# A minibinder interface with Hypoxic response protein 1

The target is Hypoxic response protein 1 from Bacillota: MKVRDIMTSHVSASNANASIDEIARKMKELNVGSIPICDNQNHVIGIVTDRDIVVRGIVDGFRVSDNIEKVMSKELIFVSPDTHTHEAARIMAQNQIRRLPVVENGKLVGLVAIGDLAVRNIYVDDAGKALSDISLPSRPMM

The starting design is a 64-residue minibinder: GKTKRERLREELVRRAVEILEADPSEIEEIPVPARLRNIEDLLSGLQIVAAIRGLRIVFDPSLQ

The predicted pose of the binder on its target:
Amino acid sequence: MKVRDIMTSHVSASNANASIDEIARKMKELNVGSIPICDNQNHVIGIVTDRDIVVRGIVDGFRVSDNIEKVMSKELIFVSPDTHTHEAARIMAQNQIRRLPVVENGKLVGLVAIGDLAVRNIYVDDAGKALSDISLPSRPMM
Amino acid sequence: GKTKRERLREELVRRAVEILEADPSEIEEIPVPARLRNIEDLLSGLQIVAAIRGLRIVFDPSLQ
């Protein structure tokens, strides 16, 4: 199973000219803790988290009207649509992140959340095989 | 040394981080000393968390 099979393709991103205040409102509206930042050609240039805003932006004296580019992370962790779902889960675990941008040819094409993986019981095993099944209790005589 | 204003700013930011990391069901409002009502640069961290979490800042005259 690949990321393209489970990703959200309708992704709300912001540009680098957005203010901290605009990004905070977007986080509330979407109920998310991170927003991808794109340029005018939809290339992913960064990501901002609610913690980044508080720690980097406010502690260093930025105002809510300041440009989000000042606080966003430019070290991008992302996957492609062709990445296997167990690899996406491994990347989330290794980097302690819960949402991954899905990028194709430098452009944002989707977003995969750890909840999308959890619903499908996706994990990494030693054999590289994935149980990509929503396990329901069932009686074997059926 | 840090000024009194700088120490207060740091306390308010620490409070904002704690609220951001807390269980959302346990926080309905953010109480703040009423004397800070018009000092917006000191409240910025709490205002951002309030916006993100949909919480209300409440100015309480009983707080120091």
């Amino acid at each position: 199973m690949k990321v393209r099979d489970i990703m959200t393709s309708h992704v709300s991103a912001s540009n680098a000219n957005a203010s901290i205040d605009e990004i905070a409102r977007k986080m509330k509206e979407l109920n998310v803790g991170s927003i991808p930042i794109c340029d005018n050609q939809n290339h992913v240039i960064g990501i901002v988290t609610d913690r980044d805003i508080v720690v980097r932006g406010i502690v260093d004296g930025f105002r809510v009207s300041d440009n989000i580019e000042k606080v966003m992370s430019k070290e991008l962790i992302f996957v492609s649509p062709d990445t296997h779902t167990h690899e996406a889960a491994r990347i989330m675990a290794q980097n302690q992140i819960r949402r991954l941008p899905v990028v194709e040819n430098g452009k944002l094409v989707g977003l995969v959340a750890i909840g999308d993986l959890a619903v499908r019981n996706i994990y990494v095993d030693d054999a590289g095989k994935a149980l990509s099944d929503i396990s329901l209790p069932s009686r074997p005589m059926m | 040394g840090k000024t009194k204003r700088e120490r207060l700013r740091e306390e308010l930011v620490r409070r904002a981080v704690e609220i951001l990391e807390a269980d959302p069901s346990e926080i309905e409002e953010i109480p703040v000393p009423a004397r800070l009502r018009n000092i917006e640069d000191l409240l910025s961290g709490l205002q951002i968390v309030a916006a993100i979490r949909g919480l209300r800042i409440v100015f309480d005259p009983s707080l120091q």

The target site comprises helical residues from Asp21 to Lys28 and from Asp50 to Val59, together with the loop from Gly61 to Val64. All structures are predictions, and changes in binding come from a computational assessment of those structures, not from measurement. Each variant is compared with the parent sequence, the best design at that point. Edited positions always belong to the binder.

## Helix 3 and the target helices

The first variant has phenylalanine in place of Leu46, in helix 3. The starting design cannot be placed reliably on the target, so the leucine's contacts are unknown. Predicted affinity increases greatly, and Phe46 is carried forward. The new ring makes no consistent target contact in this model, so contacts do not explain the gain.

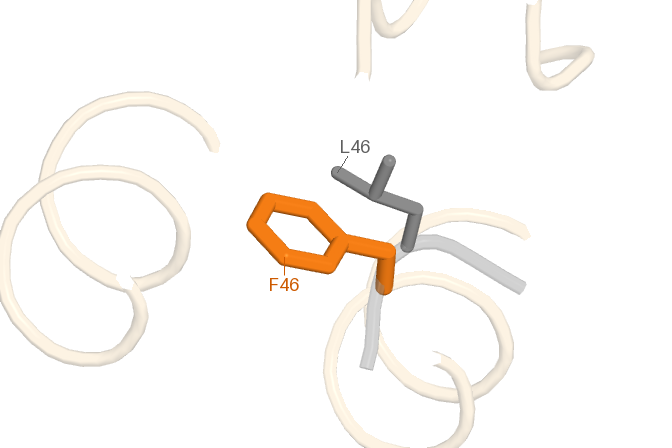
Phenylalanine (orange) in place of Leu46 (gray), with no target residue (blue in other close-ups) near enough to draw. Dashes in these pictures mark polar contacts in a single prediction; a bond that most other predictions lack is treated as absent in the text.

The next variant combines tryptophan in place of Arg9, in helix 1, with leucine in place of Gly45. Arg9 rests against target Ile58 and hydrogen-bonds to its backbone, while Gly45 grazes target Val54 and Ile58. The calculation strongly disfavors the pair and yields no dependable binding geometry. Either the lost hydrogen bond or crowding at position 45 could be responsible.

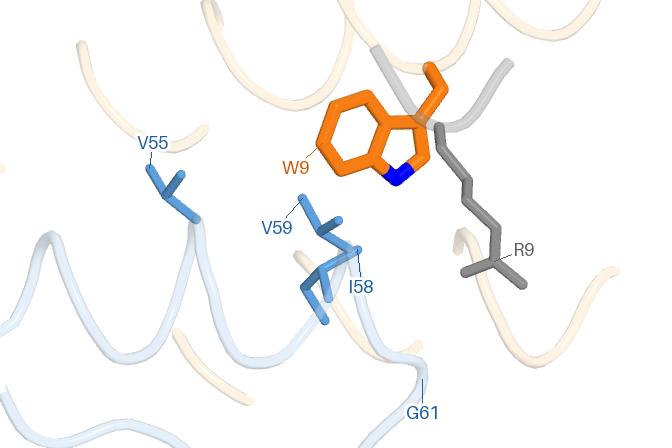
Tryptophan in place of Arg9, with target Val55, Ile58, Val59 and Gly61.

Alanine in place of Ile48 comes with isoleucine in place of Ala51. Ile48 lies against target Ile20, Ile53 and Val54, whereas Ala51 only just reaches target Ala24, Arg25 and Lys28. These edits are expected to enhance affinity substantially, and both enter the parent sequence. Ala48 makes light contacts, Ile51 meets target Asp21, Ala24 and Arg25, and binder Leu12 and Ser44 gain packing against target Ile58 and Phe62, respectively. Redistributing bulk along the helix may let it seat better.

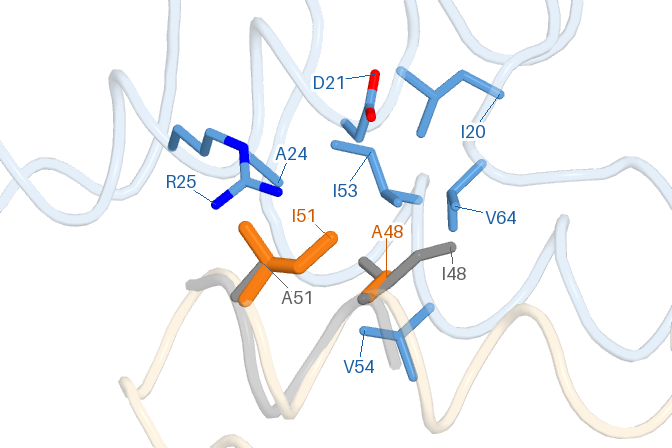
Alanine in place of Ile48 and isoleucine in place of Ala51, with target Ile20, Asp21, Ala24, Arg25, Ile53 and Val54.

## The surface around target Gly57 and Ile58

Valine in place of Asp41 is paired with lysine in place of Arg53. Both original residues are peripheral: Asp41 skims target Gly57, Ile58 and Gly61, and Arg53 brushes target Lys28. Predicted affinity decreases sharply. The binder has no reliable placement, which the slight original contacts do not explain.

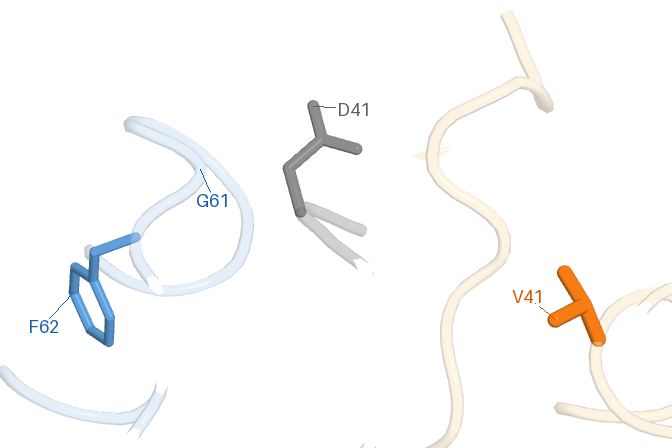
Valine in place of Asp41, overlaid on the parent pose beside target Gly61 and Phe62.

Another variant carries tyrosine in place of Asp41 and lysine in place of Leu42, both positions in light contact with target Ile58. It is heavily disfavored, and its bound arrangement is uncertain. A new charge near the nonpolar Ile58 may be costly, as may losing the acid at position 41.

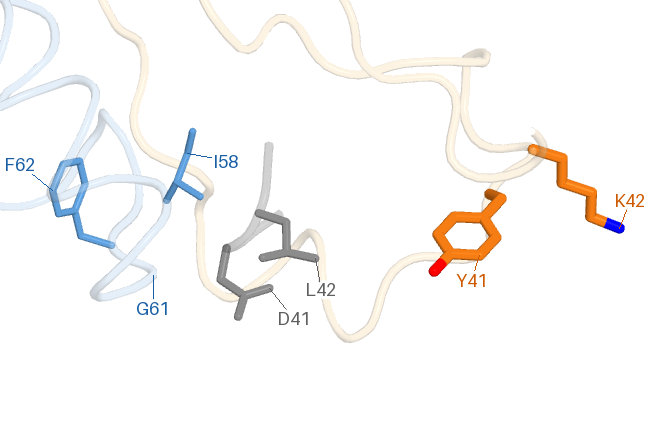
Tyrosine in place of Asp41 and lysine in place of Leu42, overlaid on the parent pose with target Ile58, Gly61 and Phe62.

Glycine in place of Ser44 accompanies serine in place of Gly45. Ser44 hydrogen-bonds to the target backbone at Gly57 and Phe62 and leans on Phe62; Gly45 grazes target Val54, Gly57 and Ile58. The exchange is expected to reduce affinity greatly. No clear binding mode emerges, perhaps because the hydroxyl leaves its partners or because position 45 has little room for it.

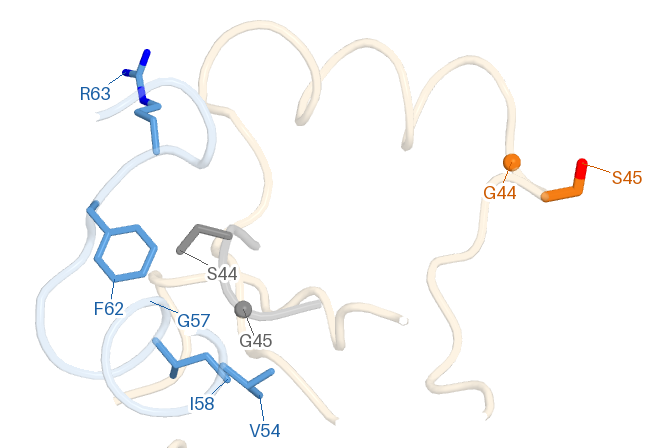
Glycine in place of Ser44 and serine in place of Gly45, overlaid on the parent pose with target Val54, Gly57, Ile58 and Phe62.

Glutamate in place of Asp41, at the edge near target Gly61, is combined with leucine in place of Val49, which sits against target Val54. Predicted affinity increases, and both edits are kept. Each new residue retains its predecessor's contacts. Elsewhere, binder Arg9 gains packing with target Val59 and binder Ala48 with target Phe62, while binder Leu20 loses its packing with target Val54. Longer side chains of the same character may subtly adjust the fit, though their contributions are not separated.

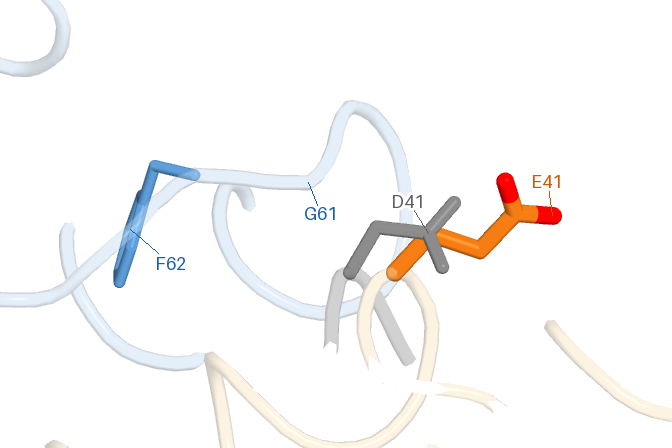
Glutamate in place of Asp41, with target Gly61 and Phe62.

Leucine in place of Arg9 is tested with histidine in place of Gly45. The arginine engages the target's Ile58 backbone and Val59, and the glycine lies near target Val54, Gly57 and Ile58. A large decrease in predicted affinity follows, with no trustworthy model of the complex. Leucine cannot supply the side-chain hydrogen bond, and histidine may obstruct close approach.

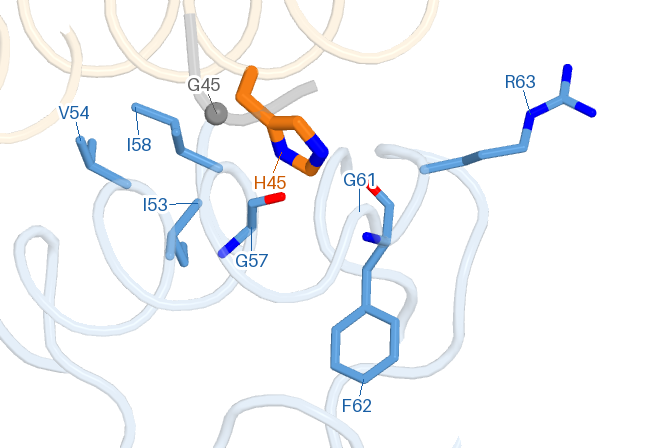
Histidine in place of Gly45, with target residues including Val54, Gly57, Ile58 and Phe62.

A single edit puts phenylalanine in place of Leu42, which brushes target Ile58. Predicted affinity is essentially unchanged, and the parent sequence keeps leucine. The ring makes the same marginal contact, suggesting that extra nonpolar surface adds little here.

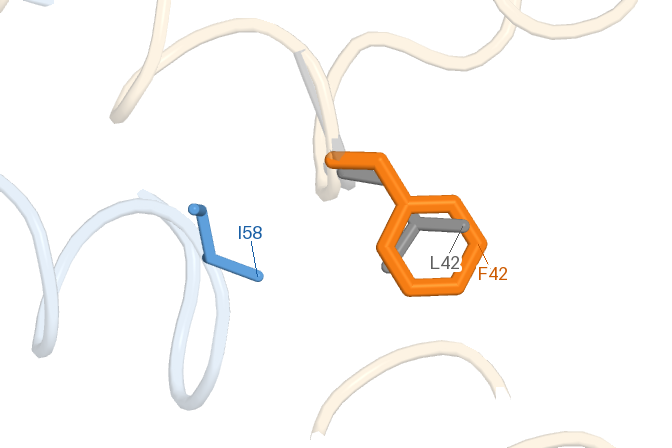
Phenylalanine in place of Leu42, beside target Ile58.

## Helix 1 and its partners in helix 3

Glutamate in place of Val17, which rests on target Arg51, is paired with asparagine in place of Gly45, near target Gly57 and Ile58. The calculation strongly disfavors this variant, although it forms new interactions. Glu17 makes a salt bridge with target Arg51, as does binder Arg53 with target Asp50, and Asn45 hydrogen-bonds to the target backbone at Gly57, Ile58 and Phe62. However, binder Ser44 and Ala48 lose their hold on target Phe62. The new polar contacts may not repay that loss and the cost of shedding water.

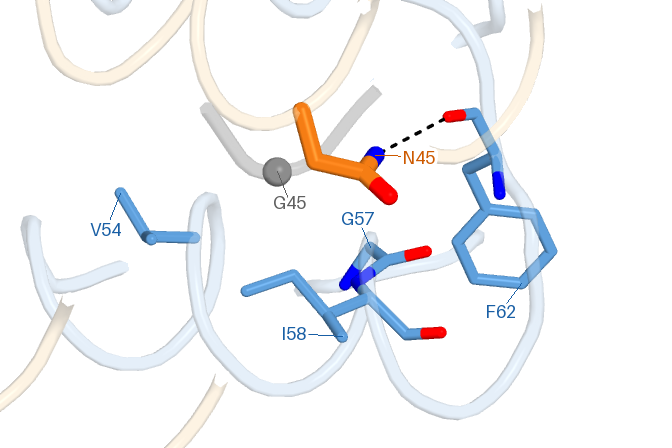
Asparagine in place of Gly45, with target Val54, Gly57, Ile58 and Phe62.

Alanine in place of Arg9 and valine in place of Arg53 alter the residues that meet target Ile58 and Val59 and, lightly, target Lys28. Predicted affinity decreases steeply, and the binder's position becomes uncertain. Loss of the Arg9 hydrogen bond is a plausible cause, consistent with the tryptophan and leucine variants, but each includes a second edit.

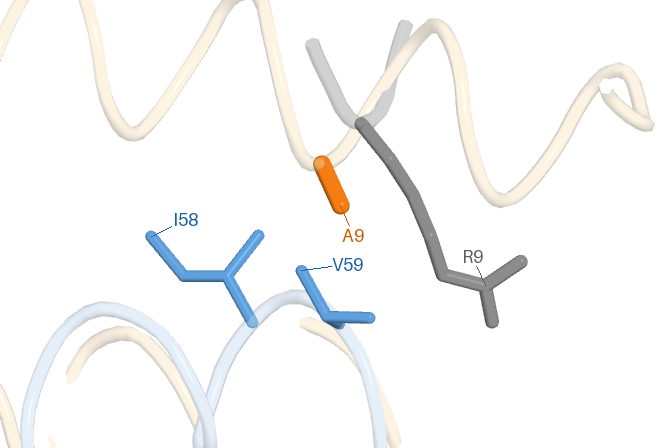
Alanine in place of Arg9, overlaid on the parent pose with target Ile58 and Val59.

## Contacts with target Ala24 and Phe62

Glycine in place of Ser44 now accompanies alanine in place of Ile51. Ser44 bonds to the target backbone, and Ile51 covers target Asp21, Ala24, Arg25 and Val64. The calculation finds little difference, and the parent sequence stands. Gly44 only skims target Phe62 and Val64, Ala51 retains target Ala24, and binder Leu12 loses its packing with target Ile58. Neither original side chain appears essential, which points toward Ser45 as the liability in the earlier exchange.

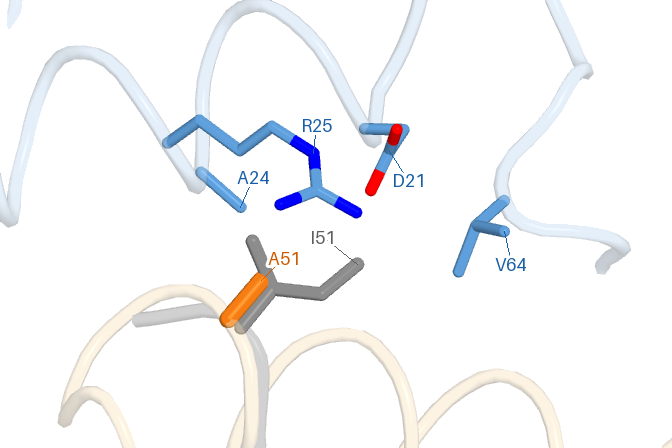
Alanine in place of Ile51, with target Asp21, Ala24, Arg25 and Val64.

Isoleucine in place of Ala48, which nestles against target Phe62, restores the starting residue. This edit is expected to reduce affinity. Ile48 reaches target Ile20 and Ile53 as well as Phe62, but binder Ser44 no longer packs against that phenylalanine. The smaller alanine probably lets neighboring residues settle better.

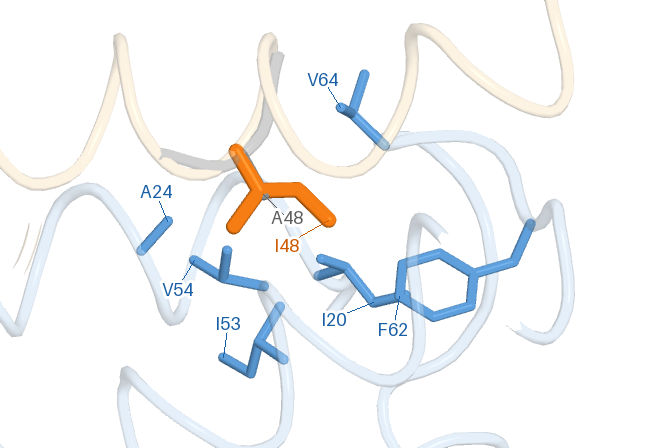
Isoleucine in place of Ala48, with target residues including Ile20, Ile53 and Phe62.

Arginine in place of Glu41 is combined with lysine in place of Ile51. Glu41 grazes target Gly57, Ile58 and Gly61, and Ile51 covers the patch around target Ala24. The pair is disfavored by the calculation. Arg41 remains peripheral, while Lys51 forms a salt bridge with target Asp21 but lies close to target Arg25. Repulsion from Arg25 may offset the bridge, and charge reversal at position 41 may also contribute.

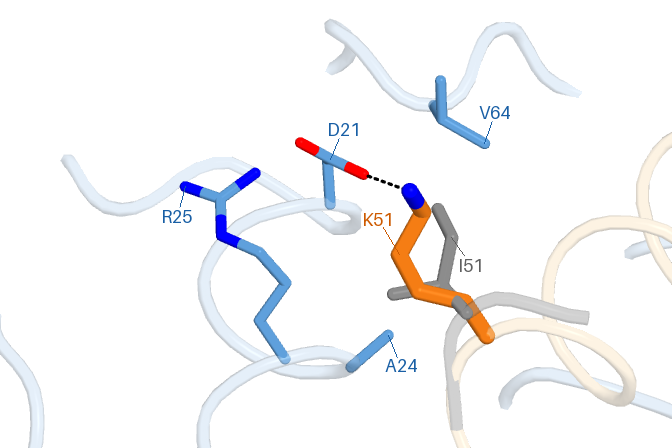
Lysine in place of Ile51, with target Asp21, Ala24, Arg25 and Val64.

## Binder position 46 and target Ile58

Isoleucine in place of Val17 comes with glutamate in place of Phe46. In the current parent sequence, Val17 contacts target Arg51 and Phe46 lies against target Ile58. Predicted affinity decreases greatly, leaving no well-defined complex. A charge facing a nonpolar side chain seems a likelier cause than the conservative edit at position 17.

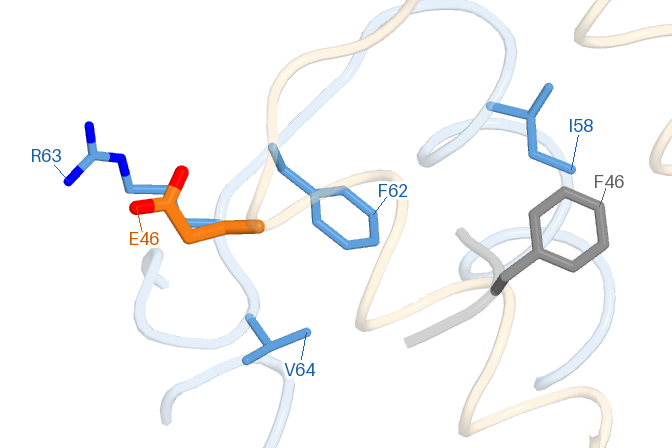
Glutamate in place of Phe46, overlaid on the parent pose with target Ile58, Phe62, Arg63 and Val64.

Phenylalanine in place of Leu42 and histidine in place of Phe46 both alter neighbors of target Ile58. The combination is expected to reduce affinity severely, and the binder cannot be positioned with confidence. Because Phe42 alone is neutral, His46 is the probable cause: its smaller, more polar ring may substitute poorly for phenylalanine.

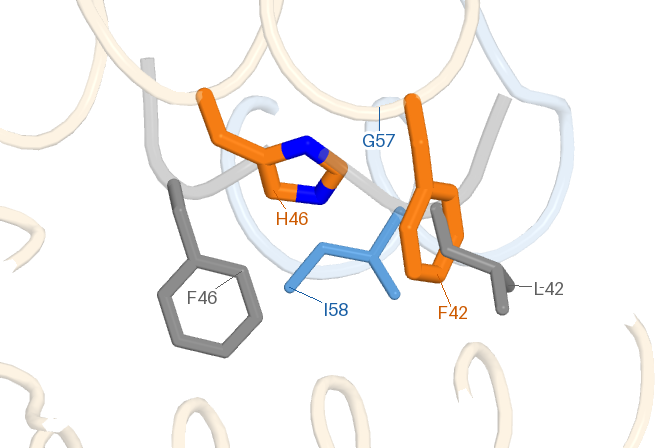
Histidine in place of Phe46 and phenylalanine in place of Leu42, with target Gly57 and Ile58.

## The whole interface

The best design carries Glu41, Phe46, Ala48, Leu49 and Ile51, with a confidently modelled interface and far higher predicted affinity than the start: GKTKRERLREELVRRAVEILEADPSEIEEIPVPARLRNIEELLSGFQALAIIRGLRIVFDPSLQ

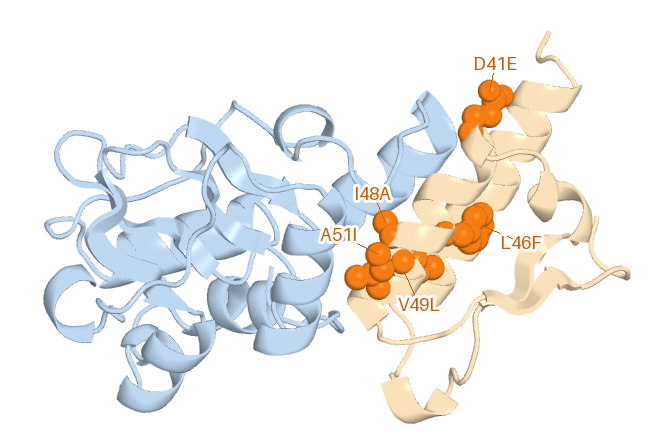
The final complex, with the target pale blue, the binder pale orange and side chains that differ from the start as orange spheres.

The predictions favor a nonpolar face built around target Ile58, supplied by binder Leu12, Val13 and Phe46. Binder Leu49 extends it to target Val54, Val17 and Leu20 to target Arg51, and Ile51 and Ile52 to target Ala24. Polar contacts border this face: binder Arg9 and Ser44 bond to the target backbone, while binder Glu21 and Glu40 form salt bridges with target Arg51 and Arg63, respectively.

The clearest computed preferences in the binder are phenylalanine at 46 and a small side chain, alanine, at 48. Paired edits also support arginine at 9, glycine at 45, an acid at 41 and leucine at 49, whereas Ser44 and Ile51 can shrink together with little predicted effect. The calculations argue against polar residues at 46, bulk at 48 and, less directly, any side chain at 45 or positive charges at 41 and 51, even when such edits add contacts.